Engineer: The target is a TraR/DksA family transcriptional regulator from the Telluria group.

Target sequence: MNGLETQQWETLQERLRQDYAGLLAQLADETLHTAALRRPLPHETQASPSDNASQRSFEAQQMEAAAHTLQQLQSVRHALTKFAEASYGLCESCGDHIGYSRLNARPDARLCIDCQTRAELHGRPQPA

Starting nanobody, numbered sequentially: EVQLVESGGGLVQAGGSLRLSCVASGIIAGPKRMAWYRQPPGNERDWVATIIGKNINYADSVKGRFTVSRDNAKNTLYLQMNSLEPEDTATYYCWDARLMIWGQGTLVTVSS

This is the structural model for those sequences.
């Protein structure tokens, strides 16, 4: 099982399923919260420049949080596809085992340590 | 923009062979996990085979009949299909795991 015991395989799959569900709930909350903040208050007809700047800064932070959550969601989804292909636990670059220690810390890891290090030296950001 | 284009599908008699190609247009840096999936008429998309690094995994239903290969210089993934059966009739899709993108598909029809 690609360097994983059966129980490790099943536990990691269940953790990823739970992570996916939690990230969906988090994304829904972040988008609903942002929409609620954009509604005018019942008596709001005009806002001062400092009020508008503060609101735009908060909205930018909330949009960045939702984008980060979406990126995590996509990474977990990607990892879940590997179980159906009998490929979970394999490095997507070299095909060697990623290893339980790394997957236990980062269940959505795509690369083994060696390949992750090599990819980072080429200056391109990689998902965990 | 990167696109995957499948080709090589068509009508073939049972017992026959076909070779599918998946050509990646544009520059694809580094991903080593690609797959073939197929969608039989009226059914869900089923996994066929995955190449991941040095490993190639096959679905049990195609083991010994289908062979995956890759030509990195041409950015092309191949699926050699031998001893075709009517149950192999489907639209075949190429999938790139790094980009999480699908090709448009190529129809394979195996007549009895």
């Amino acid at each position: 099982m690609n360097g994983l015991e059966t129980q490790q395989w099943e536990t990691l799959q269940e953790r990823l399923r739970q992570d996916y569900a939690g990230l969906l709930a988090q994304l829904a909350d972040e988008t609903l919260h942002t929409a609620a903040l954009r509604r005018p208050l019942p008596h709001e007809t005009q806002a001062s420049p400092s009020d508008n700047a503060s609101q735009r800064s908060f909205e930018a932070q909330q949009m960045e949080a939702a984008a980060h959550t979406l990126q995590q969601l996509q990474s977990v989804r990607h990892a879940l596809t590997k179980f159906a292909e009998a490929s979970y636990g394999l490095c997507e670059s070299c095909g060697d085992h990623i290893g339980y220690s790394r997957l236990n810390a980062r269940p959505d890891a795509r690369l083994c340590i060696d390949c992750q290090t090599r990819a980072e030296l080429h200056g391109r950001p990689q998902p965990a | 923009e990167v696109q995957l284009v499948e080709s090589g599908g068509g009508l073939v008699q049972a017992g026959g062979s076909l070779r599918l190609s998946c050509v990646a247009s544009g520059i694809i840096a580094g991903p080593k996990r690609m797959a073939w999936y197929r969608q039989p008429p009226g059914n869900e998309r089923d996994w066929v085979a995955t190449i991941i690094g040095k490993n190639i995994n096959y679905a049990d239903s195609v083991k010994g009949r289908f062979t995956v290969s890759r030509d990195n210089a041409k950015n092309t993934l191949y699926l050699q299909m031998n001893s075709l059966e009517p149950e192999d009739t489907a639209t075949y899709y190429c999938w790139d795991a790094r980009l999480m993108i699908w090709g448009q598909g190529t129809l394979v029809t195996v007549s009895s």

Analyst: All structures and binding changes here come from computational prediction, not measurement.

Engineer: Binder G53, in CDR2, grazes the target's E92–G95 loop segment. How would G53V change the interaction?

Analyst: It is predicted to weaken it sharply, leaving no reliable docking. Valine may crowd the loop in this arrangement.

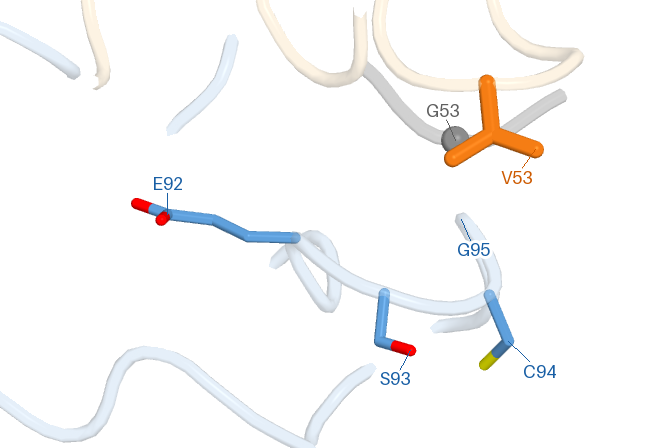
G53V near target E92–G95, with the old side chain gray, the new one orange and target residues blue. Throughout, dashed lines are the polar contacts of just the one model drawn; some don't hold up in repeat predictions, and the text doesn't count them.

Engineer: In CDR1, R33 hydrogen-bonds to target H78 and T81, touches K82, and forms salt bridges with E85 and E92. What happens with R33N?

Analyst: Predicted binding falls steeply, and no convincing complex forms. Short, neutral asparagine probably cannot replace that network here.

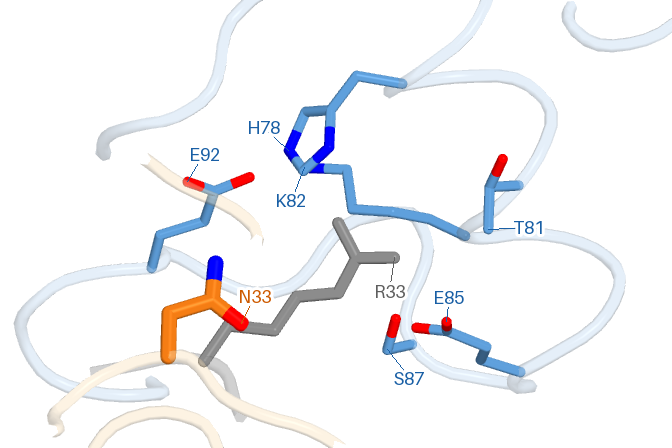
R33N with target H78, T81, K82, E85 and E92.

Engineer: Summarise the consequence of G53R, at that glycine skimming the target loop.

Analyst: Greatly reduced binding is predicted, with the placement uncertain. As with valine, the starting arrangement may lack room for a side chain.

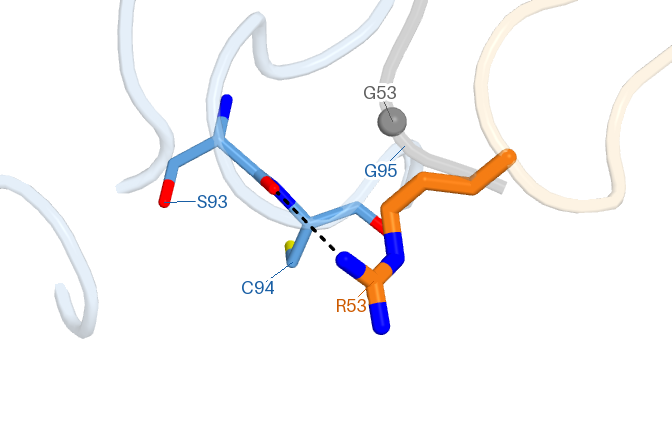
G53R beside target S93, C94 and G95.

Engineer: In CDR2, T50 hydrogen-bonds to target E85, while I52 rests against S87 and L90–E92. What would T50N/I52L do?

Analyst: It would weaken modelled binding considerably, with no dependable pose. Reshaping these side chains may spoil a close fit, though either could be responsible.

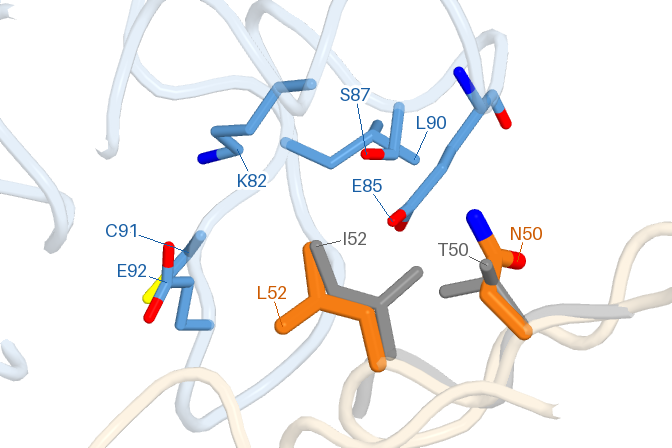
T50N/I52L overlaid on the starting pose, near target E85, S87 and L90–E92.

Engineer: Binder K54 forms a salt bridge with target D96, and N55 hydrogen-bonds to the G95 backbone. What happens with K54Y/N55Y?

Analyst: Expected binding drops heavily, and the docking is unresolved. Losing the charge pair or adding bulky rings could explain it. The starting design remains the current lead.

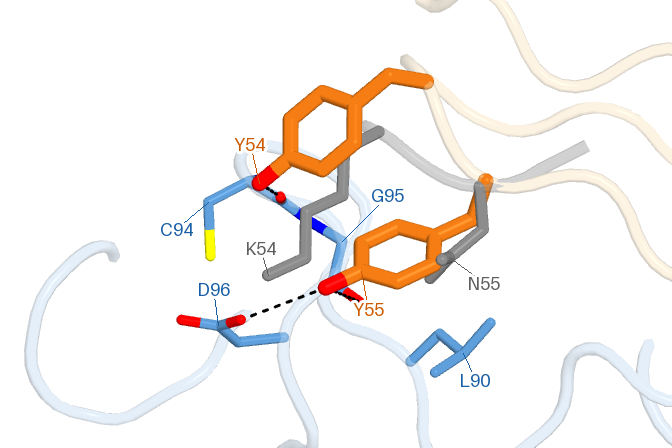
K54Y/N55Y near target L90, C94, G95 and D96.

Engineer: In CDR3, A97 hydrogen-bonds through its backbone to target H78. What is the consequence of A97I?

Analyst: Predicted binding is enhanced, making this the current lead. The pose shifts, and I97 lies against target E85 and E92. Binder T50 gains a bond to the E85 backbone, and R98 reaches E92 and R110, while R33 lets go of T81, K82 and its E85 salt bridge. Isoleucine probably fills space that alanine leaves empty.

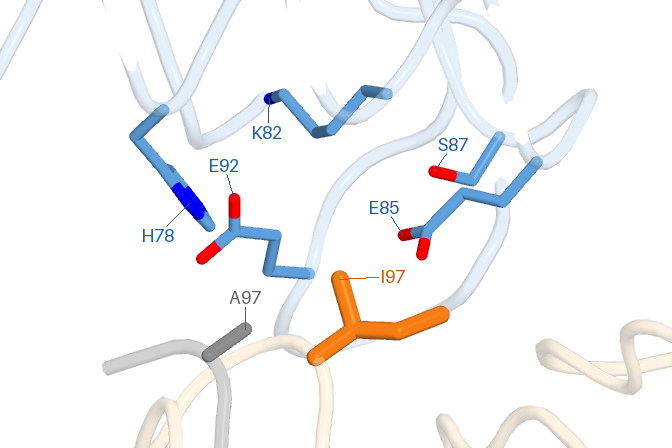
A97I among target H78, K82, E85, S87 and E92.

Engineer: With I97 against those target glutamates, how would I97F change things?

Analyst: It would weaken the predicted interaction drastically, leaving no credible pose. A rigid ring may not fit where isoleucine does.

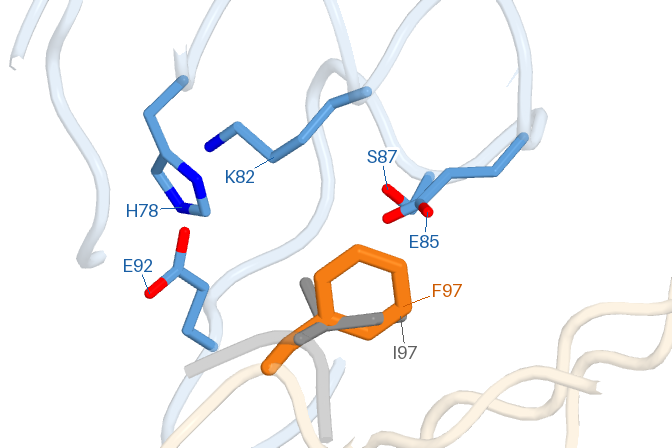
I97F overlaid on the lead's pose, near target H78, K82, E85 and E92.

Engineer: In the current lead, G53 brushes target C94 and G95, and CDR3's M100 leans on H78. What happens with G53V/M100E?

Analyst: Computed binding decreases. V53 now settles against C94 and G95, but E100 hardly reaches H78, and binder R98 loses E92 and R110. Those CDR3 losses may outweigh the gains, though neither substitution is isolated.

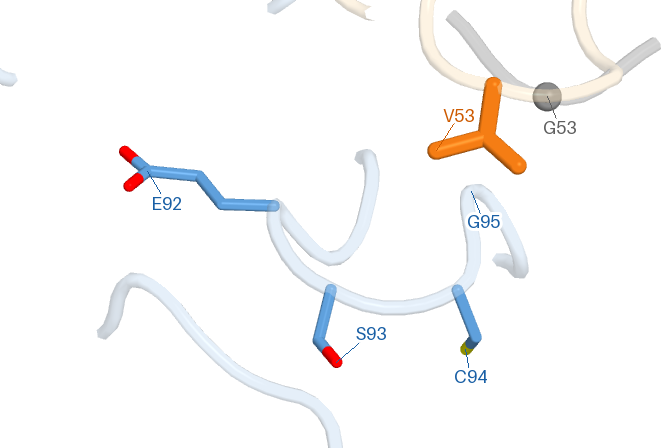
G53V, from G53V/M100E, beside target E92–G95.

Engineer: R33 now only grazes target E92, and G53 still skims C94 and G95. Summarise R33N/G53V.

Analyst: Enhanced binding is predicted, and it becomes the current lead, retaining A97I. N33 hydrogen-bonds to the E92 backbone, and V53 nestles against C94 and G95. Binder K32 and W47 gain bonds to the S93 and E85 backbones, although R98 loses contacts. Each substitution was very damaging alone in the starting design. Plausibly, the shift from A97I makes arginine dispensable and opens room for valine.

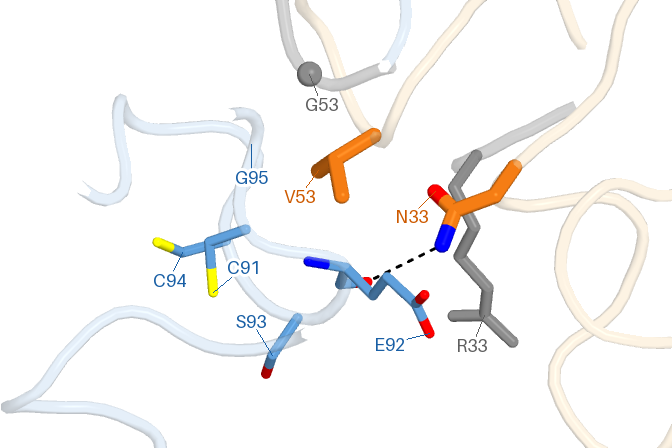
R33N/G53V along target C91–G95.

Engineer: Binder A35, in CDR1, makes only slight contact with target E85. How would A35I change the interaction?

Analyst: It would weaken it in the prediction. I35 presses against E85, but binder W47 and W95 lose their hydrogen bonds to that residue, and I97 loses contact too. The extra bulk seems to displace better partners.

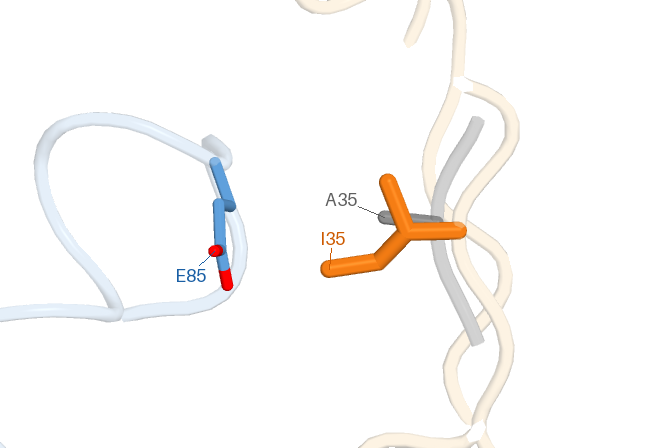
A35I next to target E85.

Engineer: What happens with A35I/N55D, given that A35 just reaches target E85 and N55 now rests on L90?

Analyst: Predicted binding decreases greatly, without a trustworthy docking. A35I alone still docks, so aspartate probably adds harm, perhaps through repulsion from target D96.

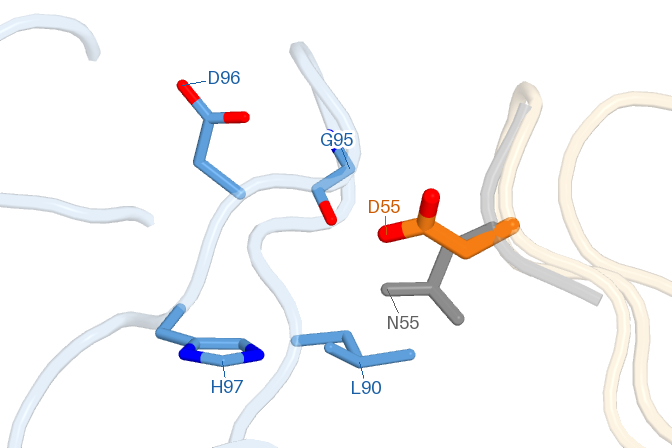
N55D, from A35I/N55D, overlaid on the lead's pose near target L90, G95, D96 and H97.

Engineer: Binder I52 sits against target S87 and L90. What is the consequence of I52F?

Analyst: Essentially unaltered binding is expected, so the current lead stays. The ring extends to C91 and E92, and binder K54 and N55 engage G95. However, K32 releases S93 and W47 loses its E85 backbone bond, so the changes apparently cancel.

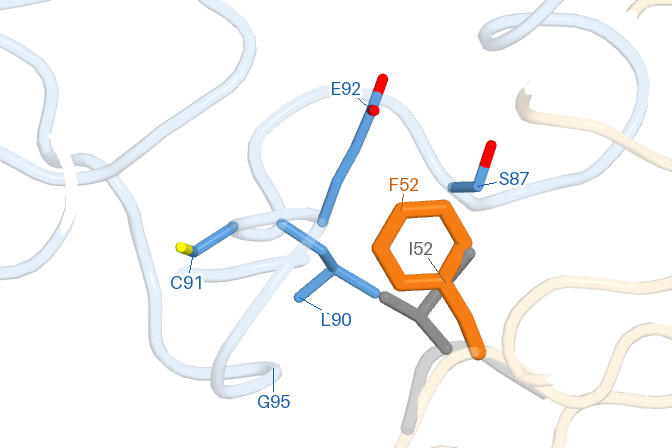
I52F with target S87, L90, C91, E92 and G95.

Engineer: Binder M100 touches target H78. How would M100W change the interaction?

Analyst: It likely wouldn't change predicted binding, and it is not kept. Tryptophan covers R77, H78 and T81 on the target helix and hydrogen-bonds to H78. The contacts don't explain why that brings no gain.

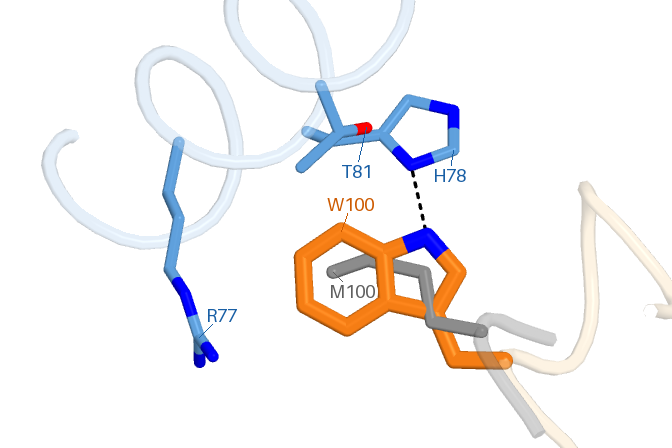
M100W against target R77, H78 and T81.

Engineer: I52 contacts target S87 and L90, and I97 contacts E85. What happens with I52Q/I97R?

Analyst: Modelled binding decreases. Q52 hydrogen-bonds to S87 and the L90 backbone, while R97 forms a salt bridge with E85 and bonds to T81 and R110. Yet binder K32 and W47 lose their bonds to the target backbone. The new polar contacts may not repay the cost of shedding water.

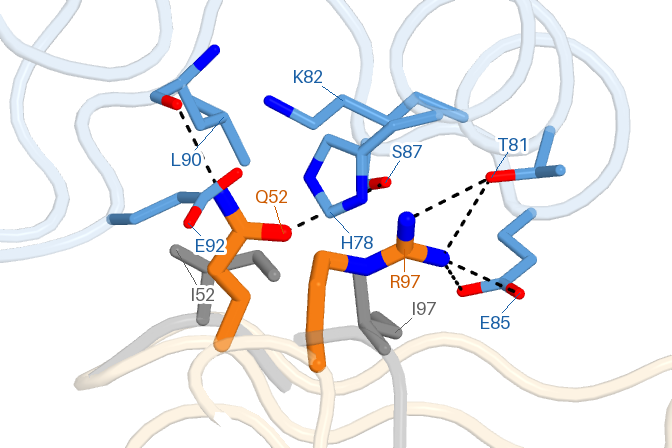
I52Q/I97R among target H78, T81, E85, S87, L90 and E92.

Engineer: N33 hydrogen-bonds to the target's E92 backbone, and I97 lies on E85. Summarise N33G/I97L.

Analyst: Much reduced binding is predicted, with no settled pose. Glycine removes the bonding side chain and leucine branches differently, so either could undo the fit.

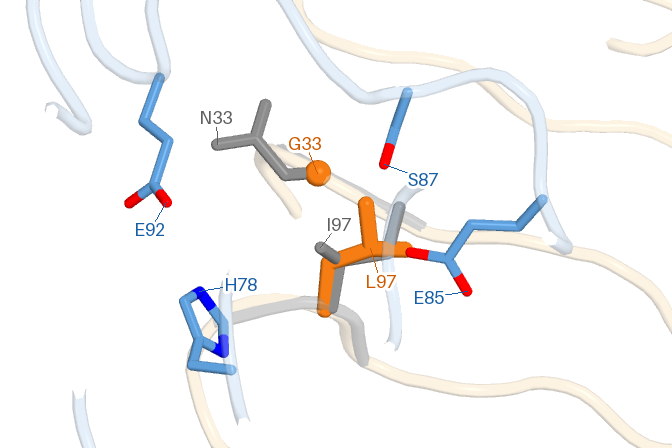
N33G/I97L overlaid on the lead's pose, near target H78, E85, S87 and E92.

Engineer: In CDR2, N57 hydrogen-bonds to target N2 and the A86 backbone. What would N57S do?

Analyst: It would leave predicted binding about level, so the current lead stands. Serine scarcely reaches A86, and binder W47 loses its E85 backbone bond, suggesting these bonds are not individually essential.

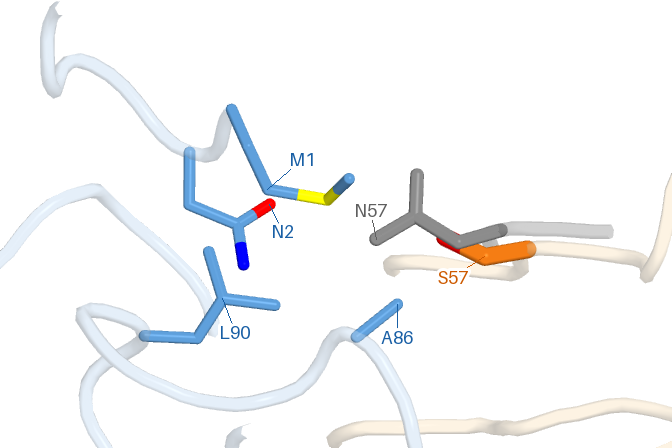
N57S near target M1, N2, A86 and L90.

Engineer: I52 rests on target S87 and L90, and M100 on H78. What happens with I52V/M100E?

Analyst: Predicted binding increases, and this becomes the current lead. V52 keeps the L90 contact, while E100 forms a salt bridge with R77 and a hydrogen bond to H78. That charge pairing may help, but M100E also appeared in a weaker variant without the bridge, and neither substitution is tested alone.

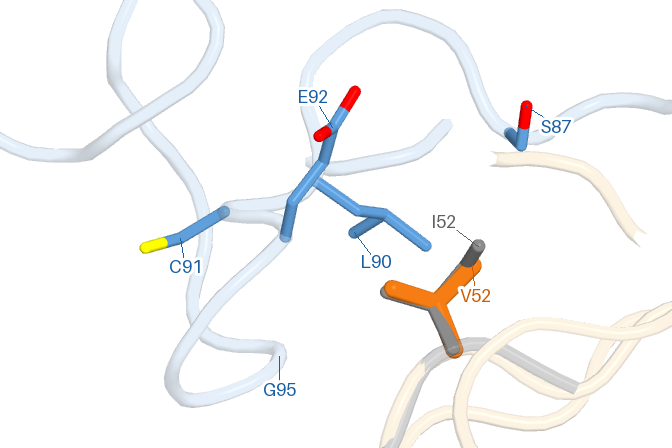
I52V, from I52V/M100E, beside target S87, L90, C91, E92 and G95.

Engineer: Which design is best overall?

Analyst: That one, R33N/I52V/G53V/A97I/M100E. Its predicted binding is far better than the starting design's, and its modelled interface is confident.

Final sequence: EVQLVESGGGLVQAGGSLRLSCVASGIIAGPKNMAWYRQPPGNERDWVATIVVKNINYADSVKGRFTVSRDNAKNTLYLQMNSLEPEDTATYYCWDIRLEIWGQGTLVTVSS

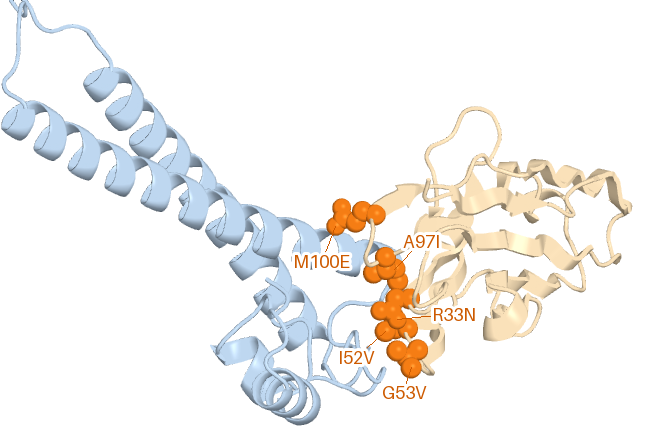
The final complex, with the target pale blue, the binder pale orange and the changed side chains as orange spheres.

Engineer: What does this target want from a binder?

Analyst: The predictions favor surrounding target E85 with hydrogen bonds from binder Y37, W47, T50 and W95, with isoleucine at 97 alongside and a small residue at 35.

Along the target's L90–D96 loop, they favor backbone bonds from binder K32 and N33, nonpolar side chains at 52 and 53, a neutral N55, and K54 opposite D96. The asparagine at 33 and valine at 53 pay off only as a pair after A97I. On the helix, glutamate at binder position 100 can complement target R77 and H78, at least alongside V52.

They disfavor phenylalanine at binder position 97, bulk at 35, paired tyrosines at 54 and 55, and probably an acid at 55. Larger rings at 52 or 100 add contact without improving predicted binding.